Scientist: Which surface of the target does this minibinder cover?

Colleague: A patch of helices and loops on a lipid/polyisoprenoid-binding YceI-like domain-containing protein from Chitinophagaceae. The binder lays its fourth strand across it, with its helix alongside.

Scientist: The target sequence is: MNMKNILLFILAATIGTTTFSQKVFNTRTGKITFFSSAPLEDIEAKNNAVTSQLFTANGQYNFEMNIKDFHFENDLMEEHFNEDYLHSDKIPKAYFKGTITNLRDINFAKDGVYNASVKGSLTIHGVTREIVQNGTIEIRGGKAIARSKFKVQRKDYNIGGSLASKMISDTVEITIDCTYD

The 92-residue starting binder is: MISATVKRPNGNYVKIETNKYPEHNAYGVKVSEAYEENGKEKEIKVPLLSAVKIKPDMTKEEIEKIWEKVGKLALELIEEAVKEVEEEIKKQ

Folding the sequences together gives this model.
Amino acid sequence: MNMKNILLFILAATIGTTTFSQKVFNTRTGKITFFSSAPLEDIEAKNNAVTSQLFTANGQYNFEMNIKDFHFENDLMEEHFNEDYLHSDKIPKAYFKGTITNLRDINFAKDGVYNASVKGSLTIHGVTREIVQNGTIEIRGGKAIARSKFKVQRKDYNIGGSLASKMISDTVEITIDCTYD
Amino acid sequence: MISATVKRPNGNYVKIETNKYPEHNAYGVKVSEAYEENGKEKEIKVPLLSAVKIKPDMTKEEIEKIWEKVGKLALELIEEAVKEVEEEIKKQ
């Protein structure tokens, strides 16, 4: 083995290692809003303390949030949400663990707005459901912004019963707006 | 003000109550389930609550309409609870 071949192997290994060490987009201040229509007063809550990571190398995509970080304009409904619907003292977190399924369509090194499809496990109220959802990832100056709007059925997560359908919608709309560091 | 109970075949009851919550500046309707033991009510299930915030800039007419909507929802909940109990009886 000559010196030229050893140098090429070392360079290729170095390049390969650097290439596979792609950026991880992080935030601890991600924004998630939920909305549910109701006959008396519509329910909207905002969480500005969502933790999220997006691993560009393999498309792994995670979200984690404390239920108590969801804030309501109506403080009576906030108290009720935590104590009676979500039981946040016992089940303090919701989270998602998944993967971008169209990773090849997203160039994280080039500014632009990319469609993203995400598949994974959503856990709310201790109940896990597999979901597929769509959104966008905007790349601007090496930073990312993720946006999505989708619906979940509260009954799929054991939130409320049949009488609750008269008091709040079965459908909850989720809006994601996360700016990564 | 509405306060109603709907008794299940097993002796437990669904309680539907309208209330004004002055600490929260809100009007609402609560649904709970309970039973009576030695003259005391024991709650079985965590209550369900729907409420409207009363804001300082609301007129008396607006607040009265909110209370009417709370009452109407309570009546609808009573009807639904009765239907649930009737279906439970039919399954006996």
């Amino acid at each position: 083995m000559n010196m030229k071949n050893i140098l090429l192997f070392i360079l290729a290994a170095t390049i390969g290692t650097t290439t596979f060490s792609q950026k991880v987009f992080n935030t601890r201040t991600g924004k998630i809003t939920f909305f549910s229509s109701a006959p008396l007063e519509d329910i909207e809550a905002k969480n500005n303390a969502v933790t999220s990571q997006l691993f560009t190398a393999n498309g792994q995509y995670n979200f984690e949030m404390n239920i108590k970080d969801f804030h309501f304009e109506n403080d009576l409904m906030e108290e009720h949400f935590n104590e009676d619907y979500l039981h946040s003292d016992k089940i303090p977190k919701a989270y998602f663990k998944g993967t971008i399924t169209n990773l090849r369509d997203i160039n994280f090194a080039k500014d632009g707005v990319y469609n993203a499809s995400v598949k994974g496990s959503l856990t709310i109220h201790g109940v896990t459901r597999e979901i597929v959802q769509n959104g966008t990832i905007e790349i601007r100056g090496g930073k990312a912004i993720a946006r999505s709007k989708f619906k979940v059925q509260r009954k799929d997560y054991n939130i409320g019963g049949s009488l609750a359908s008269k008091m709040i919608s079965d459908t909850v709309e989720i809006t994601i707006d996360c700016t990564y560091d | 003000m509405i306060s109603a109970t709907v008794k299940r075949p097993n002796g437990n009851y669904v309680k539907i109550e309208t209330n004004k919550y002055p600490e929260h500046n809100a009007y609402g309707v609560k649904v709970s389930e309970a039973y009576e033991e030695n003259g005391k009510e024991k709650e079985i299930k965590v209550p369900l609550l729907s409420a409207v915030k009363i804001k300082p800039d609301m007129t008396k007419e607006e607040i009265e309409k909110i209370w009417e909507k709370v009452g109407k929802l309570a009546l609808e909940l009573i009807e639904e609870a009765v239907k649930e109990v009737e279906e439970e009886i039919k399954k006996q």

How should I take your answers?

Colleague: Structures and outcomes alike are computed, not measured, and real binding may differ. Each trial mutates the binder and is compared with the reference, the best design so far.

Scientist: Is the Ile44Leu variant predicted to bind less well than the reference?

Colleague: No, about as well. Neither side chain at this fourth-strand position makes steady contact with the target, so the swap probably goes unnoticed. Ile44 stays.

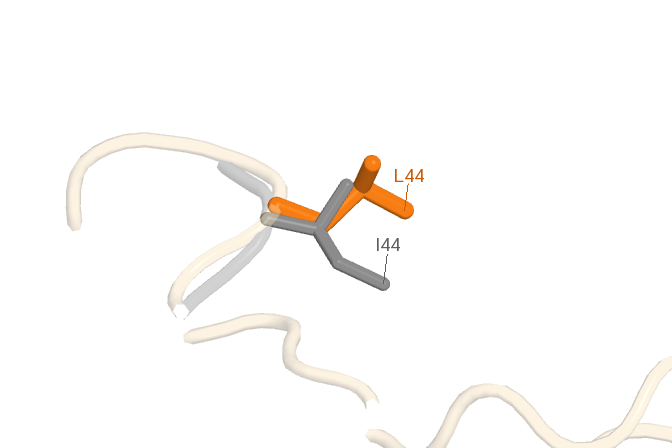
Binder Ile44Leu, with the old side chain gray and the new one orange; target residues, blue in these close-ups, are too distant to appear. Only one of the repeated predictions is pictured each time, with dashes for its possible hydrogen bonds; the text goes by what most predictions agree on, which may be fewer bonds.

Scientist: What is the net effect of Leu49Tyr with Leu77Pro?

Colleague: A predicted loss in binding. Binder Leu49 rests against target Leu76, Met77 and His80; tyrosine keeps only His80, adding a backbone hydrogen bond to it. Binder Leu77 meets target Leu163, Lys166 and Met167, whereas proline has no steady contact and may distort the helix. Either could be responsible, and neither is kept.

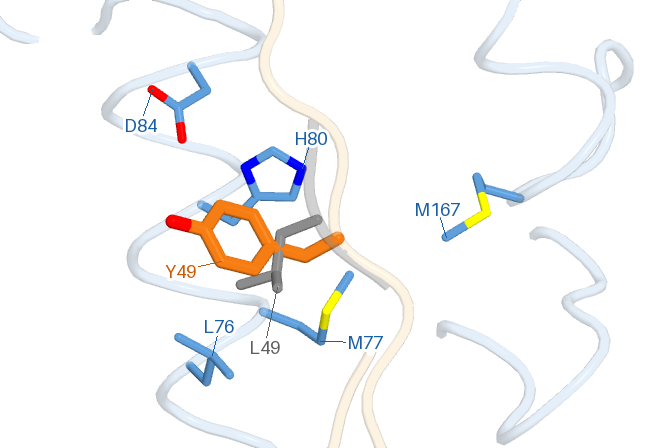
Binder Leu49Tyr near target Leu76, Met77, His80, Asp84 and Met167.

Scientist: Does Tyr21Lys with Glu80Ser bind more tightly?

Colleague: No, predicted binding is weaker. On the binder's second strand, Tyr21 covers target Leu76, which lysine leaves. On the helix, serine only grazes target Leu163, where glutamate sat against it. Binder Lys53 also loses its backbone hydrogen bond to target Glu41. I can't divide the blame.

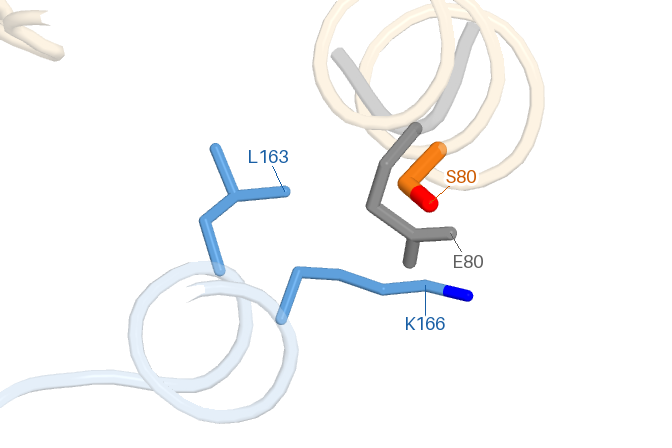
Binder Glu80Ser beside target Leu163 and Lys166.

Scientist: I'm worried Tyr21Leu with Lys69Trp might wreck binding. Should I be?

Colleague: Yes, binding is predicted to worsen greatly. The pair removes the ring lying on target Leu76 and adds bulk where the helix's Lys69 just brushes target Leu40. The variant has no reliable placement on the target, so there are no new contacts to interpret.

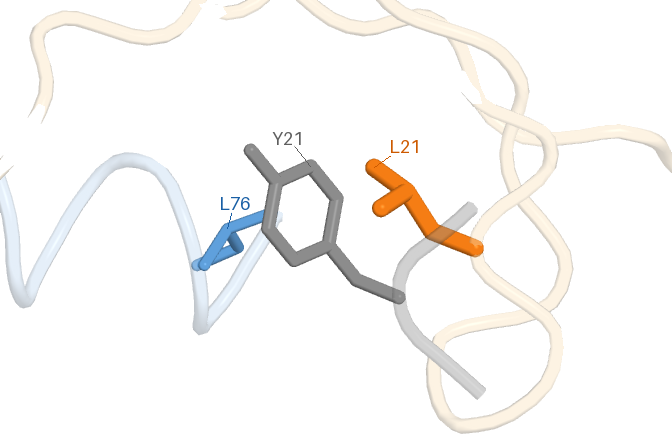
Binder Tyr21Leu beside target Leu76.

Scientist: Does Ala26Leu with Ser50Tyr bind less well?

Colleague: Yes, far less well in the prediction. Binder Ala26, on the third strand, skims target Leu76, and Ser50, on the fourth, lies against target Met167. Enlarging both may crowd the interface, but the modelled complex is too uncertain to show that.

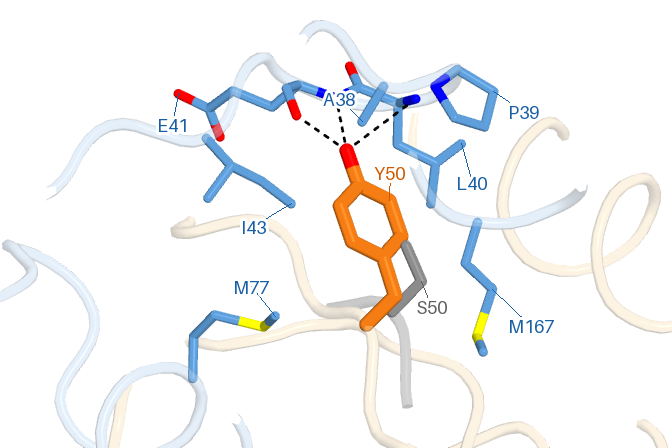
Binder Ser50Tyr among target Ala38, Pro39, Leu40, Glu41, Ile43, Met77 and Met167.

Scientist: What comes of combining Tyr21Phe and Val31Pro?

Colleague: A net loss in predicted binding. Phenylalanine still reaches target Leu76 and proline still reaches target Met167, though binder Val46 leaves target Asp84 and binder Leu73 gains Met167. Proline lacks a backbone NH and might disturb the third strand, but the missing tyrosine hydroxyl could matter too.

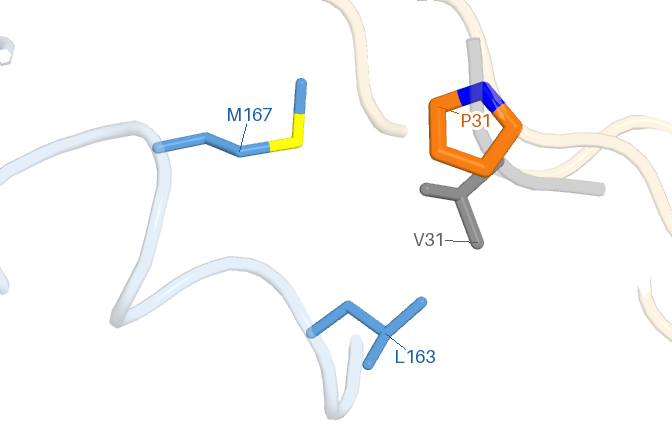
Binder Val31Pro near target Leu163 and Met167.

Scientist: Does Tyr21Glu alone give tighter binding?

Colleague: No, it is predicted to be weaker. Glutamate still touches target Leu76, but binder Leu48 loses target Leu163, and binder Lys53 loses its backbone bond to target Glu41. A charged group is presumably a poorer cover for leucine than an aromatic ring. Tyr21 stays.

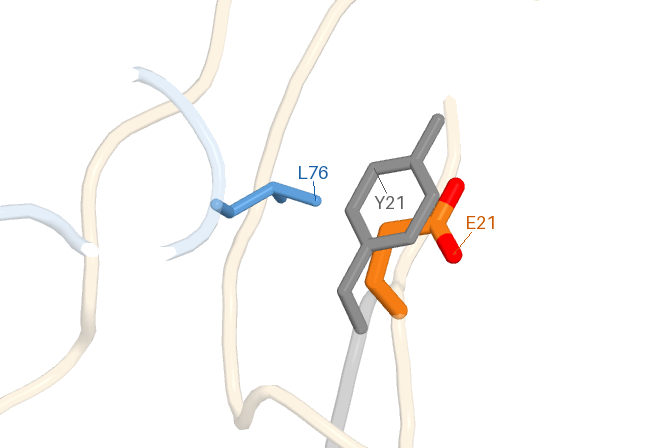
Binder Tyr21Glu beside target Leu76.

Scientist: Should I worry about Glu80Thr?

Colleague: No, it seems to leave predicted binding alone. Threonine sits against target Leu163 as glutamate does, suggesting that this helix position needs no negative charge here. With nothing gained, Glu80 remains.

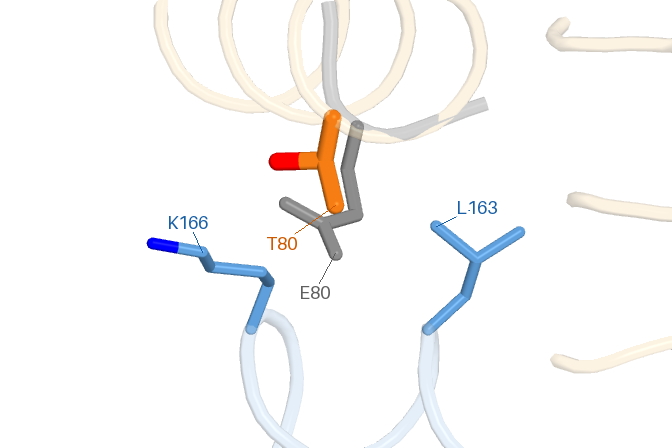
Binder Glu80Thr beside target Leu163 and Lys166.

Scientist: Is Tyr21Arg with Val52Phe a poorer binder than the reference?

Colleague: Yes, a much poorer one by prediction. A charge replaces the ring over target Leu76, and a large ring replaces the fourth-strand valine nestled against target Leu40 and Glu41. No dependable binding position emerges, so the cause remains open.

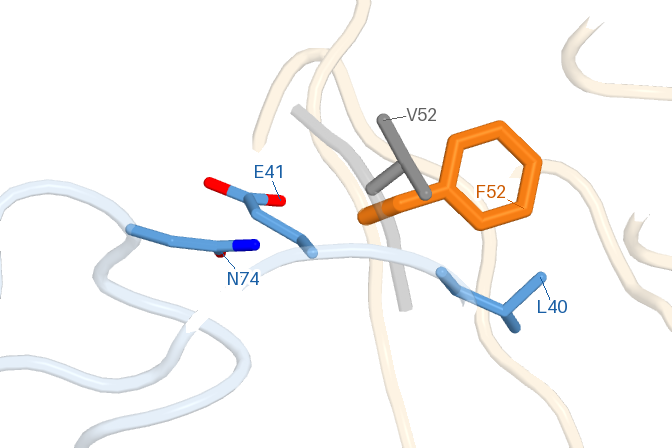
Binder Val52Phe near target Leu40, Glu41 and Asn74.

Scientist: What is the net effect of Val31Ile?

Colleague: Essentially none is predicted. Isoleucine keeps valine's contact with target Met167 and extends to target Leu163. Both residues suit a strand, but the added contact brings no evident benefit, and Val31 stays.

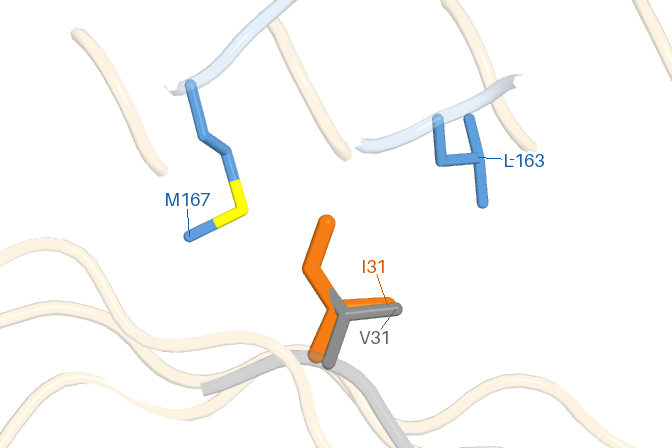
Binder Val31Ile near target Leu163 and Met167.

Scientist: Does Asn19Lys with Pro47Leu bind more tightly?

Colleague: Yes, it is predicted to, and it becomes the reference. The contacts don't explain why. Second-strand position 19 has no steady target contact before or after, and position 47 trades proline's contact with target Asp84 for a faint one with Tyr85. Binder Val31 and Ser50 even lose target Met167, and Leu48 loses target Leu163. Removing proline may relax the fourth strand, but neither mutation is tested alone.

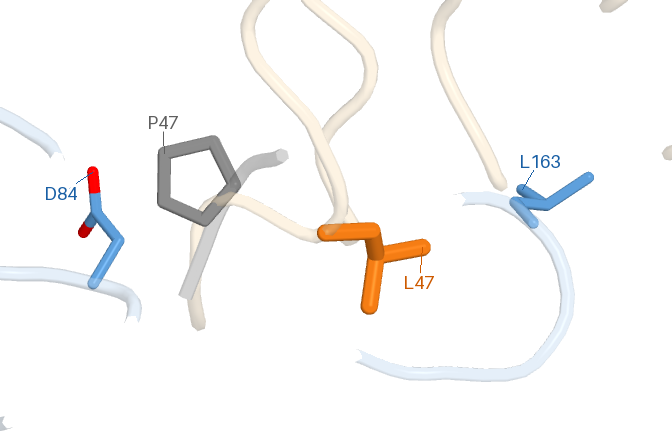
Binder Pro47Leu near target Asp84 and Leu163.

Scientist: Might Tyr21Lys with Leu47Trp spoil that?

Colleague: Yes, binding is expected to worsen. Lysine does touch target Leu76 here, and tryptophan settles on target Leu163 where leucine only brushed Tyr85. The loss fits the earlier tyrosine replacements, although tryptophan may contribute. The reference keeps Tyr21 and Leu47.

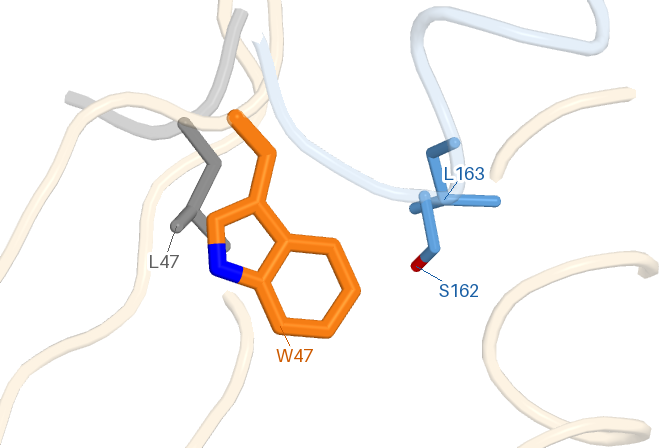
Binder Leu47Trp near target Ser162 and Leu163.

Scientist: Does Ala26Ile with Leu49Ala bind less well?

Colleague: Yes, predicted binding falls sharply. Isoleucine presses on target Leu76, which alanine only skimmed. Ala49 holds target His80, with a backbone hydrogen bond, but gives up Leu76 and Met77. The binder's His24, in a loop, loses target Asp75 and Leu76. Gains around target Leu163, Lys166 and Met167 apparently can't offset a hollow at 49, crowding at 26, or both.

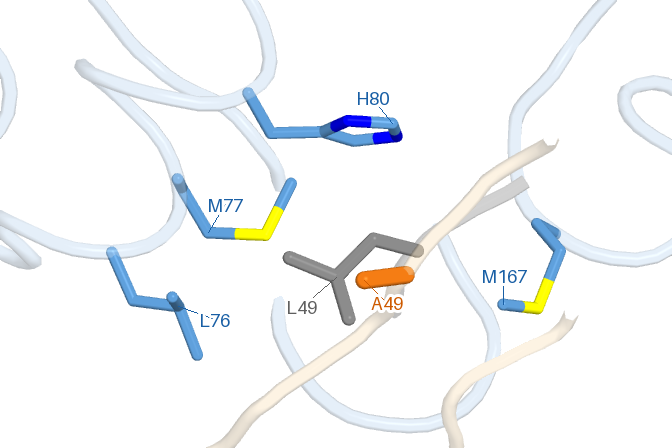
Binder Leu49Ala near target Leu76, Met77, His80 and Met167.

Scientist: Where do Lys53Pro and Leu73Phe together leave us?

Colleague: With no net change in predicted binding. Proline merely touches target Glu41, giving up lysine's backbone bond to it, the contact with Asn74 and the salt bridge to Asp75. On the helix, phenylalanine keeps leucine's target partners, Pro39, Leu40 and Met167, while binder Glu84 gains a salt bridge to target Lys166. Gains and losses may cancel. The reference stands.

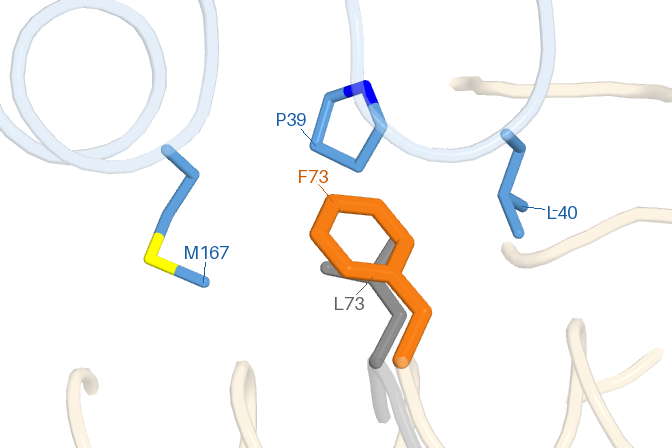
Binder Leu73Phe near target Pro39, Leu40 and Met167.

Scientist: Does Ser50Gln bind more tightly than the reference?

Colleague: Yes, the prediction is for tighter binding. Serine by now only grazes target Leu40 and Met77. Glutamine lies against target Pro39, Leu40 and Ile168 and hydrogen bonds to the backbone of Leu40, though binder Val52 loses target Glu41. Its length probably fills a gap while its amide finds a polar partner. This is the new reference.

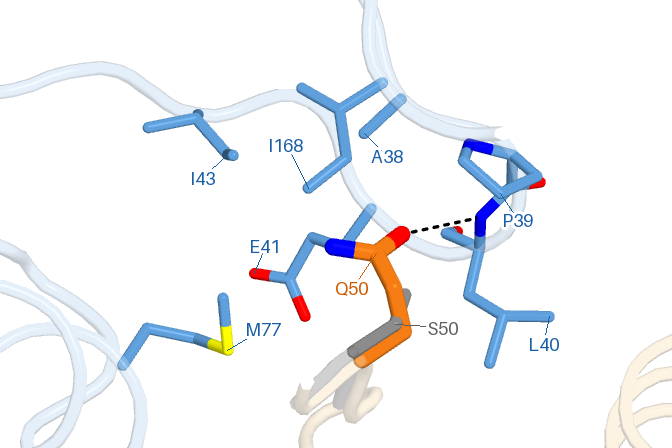
Binder Ser50Gln among target Ala38, Pro39, Leu40, Glu41, Ile43, Met77 and Ile168.

Scientist: I'm uneasy about His24Leu with Gln50Glu. Should I be?

Colleague: Yes, a large drop in binding is predicted. Leucine keeps target Leu76 but loses histidine's hydrogen bond to Asp75. Glutamate fills glutamine's space without bonding to target Leu40. Binder Ala51 also loses its backbone bond to target Asn74, and binder Lys53 trades its salt bridge for a bond to the backbone of target Glu73. An unpartnered charge among nonpolar residues could be costly, but it isn't tested separately.

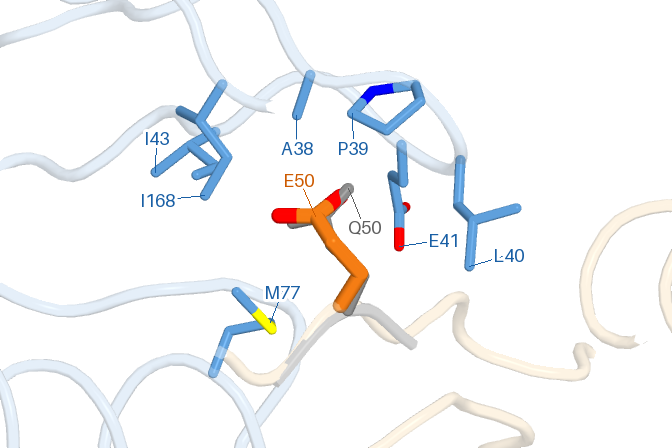
Binder Gln50Glu among target Ala38, Pro39, Leu40, Glu41, Ile43, Met77 and Ile168.

Scientist: Is binding weaker with Leu49Met and Val70Ala?

Colleague: Yes, as modelled. Methionine keeps target Leu76 and His80, adds Met77, and moves the backbone hydrogen bond from His80 to Tyr85. On the helix, alanine scarcely reaches target Leu40, which valine covered, and binder Gln50 slips off target Pro39. Looser packing on that target loop may be the cost, though methionine could share the blame.

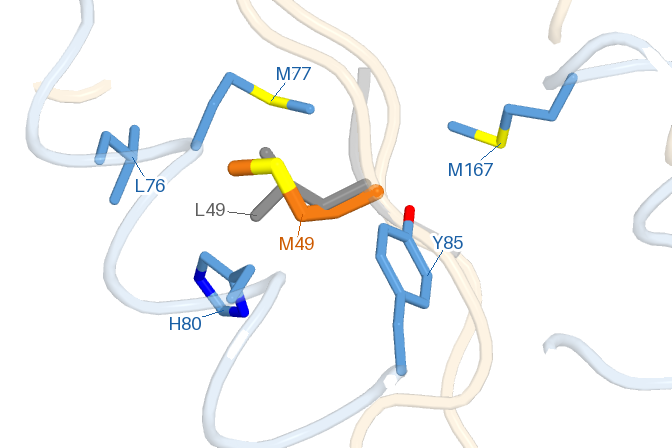
Binder Leu49Met near target Leu76, Met77, His80, Tyr85 and Met167.

Scientist: What is the net effect of His24Trp with Val52Met?

Colleague: Predicted binding is about the same. Tryptophan stays against target Asp75 and Leu76 without histidine's hydrogen bond, while methionine keeps target Leu40 and adds Glu41. That bond therefore seems dispensable, at least in this pairing. Neither mutation is carried forward.

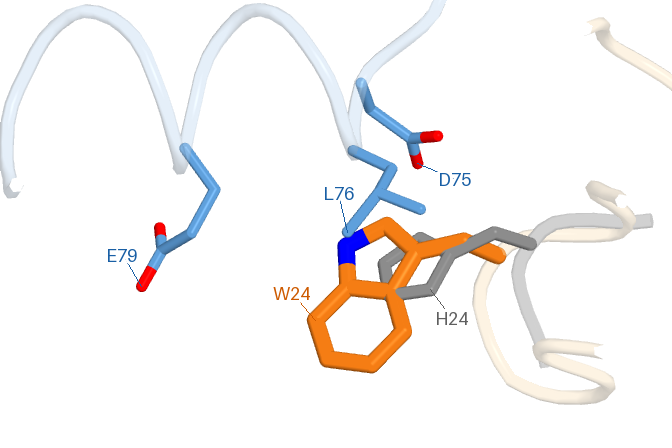
Binder His24Trp near target Asp75, Leu76 and Glu79.

Scientist: So which design is best overall?

Colleague: The one carrying Asn19Lys, Pro47Leu and Ser50Gln. It is predicted to bind far better than the start, with a confidently modelled interface.

Its sequence is: MISATVKRPNGNYVKIETKKYPEHNAYGVKVSEAYEENGKEKEIKVLLLQAVKIKPDMTKEEIEKIWEKVGKLALELIEEAVKEVEEEIKKQ

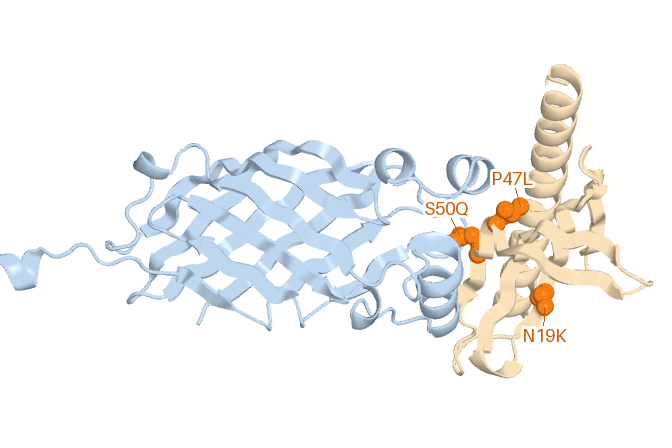
The final complex, with the target pale blue, the binder pale orange and the side chains that differ from the start as orange spheres.

Scientist: What does this target want from a binder?

Colleague: The predictions favor a strand that combines nonpolar packing with backbone hydrogen bonds. Binder Leu48 meets target Ala164 and Ile168, Leu49 meets Leu76 and His80, and Val52 meets Leu40. Binder Leu49, Ala51 and Lys53 make backbone bonds to target His80, Asn74 and Glu41, respectively. The clearest single gain is at binder position 50, from a long, neutral amide that reaches the backbone of target Leu40.

Around that strand, they favor tyrosine at binder position 21 and a ring at 24, both over target Leu76. On the helix, nonpolar Val70 and Leu73 cover the target's Leu40 loop and Leu77 covers Met167, while binder Glu80 and Glu84 pair with target Lys166 and Ser162. Lys19 and Leu47 are favored together, for reasons the contacts leave unclear.

The firmest thing to avoid is glutamate at 21, although every tested replacement of Tyr21 accompanies weaker predicted binding. Paired mutations also argue, less certainly, against enlarging Ala26, shrinking Leu49 or Val70, putting glutamate or tyrosine at 50 or phenylalanine at 52, and placing proline at 31 or 77.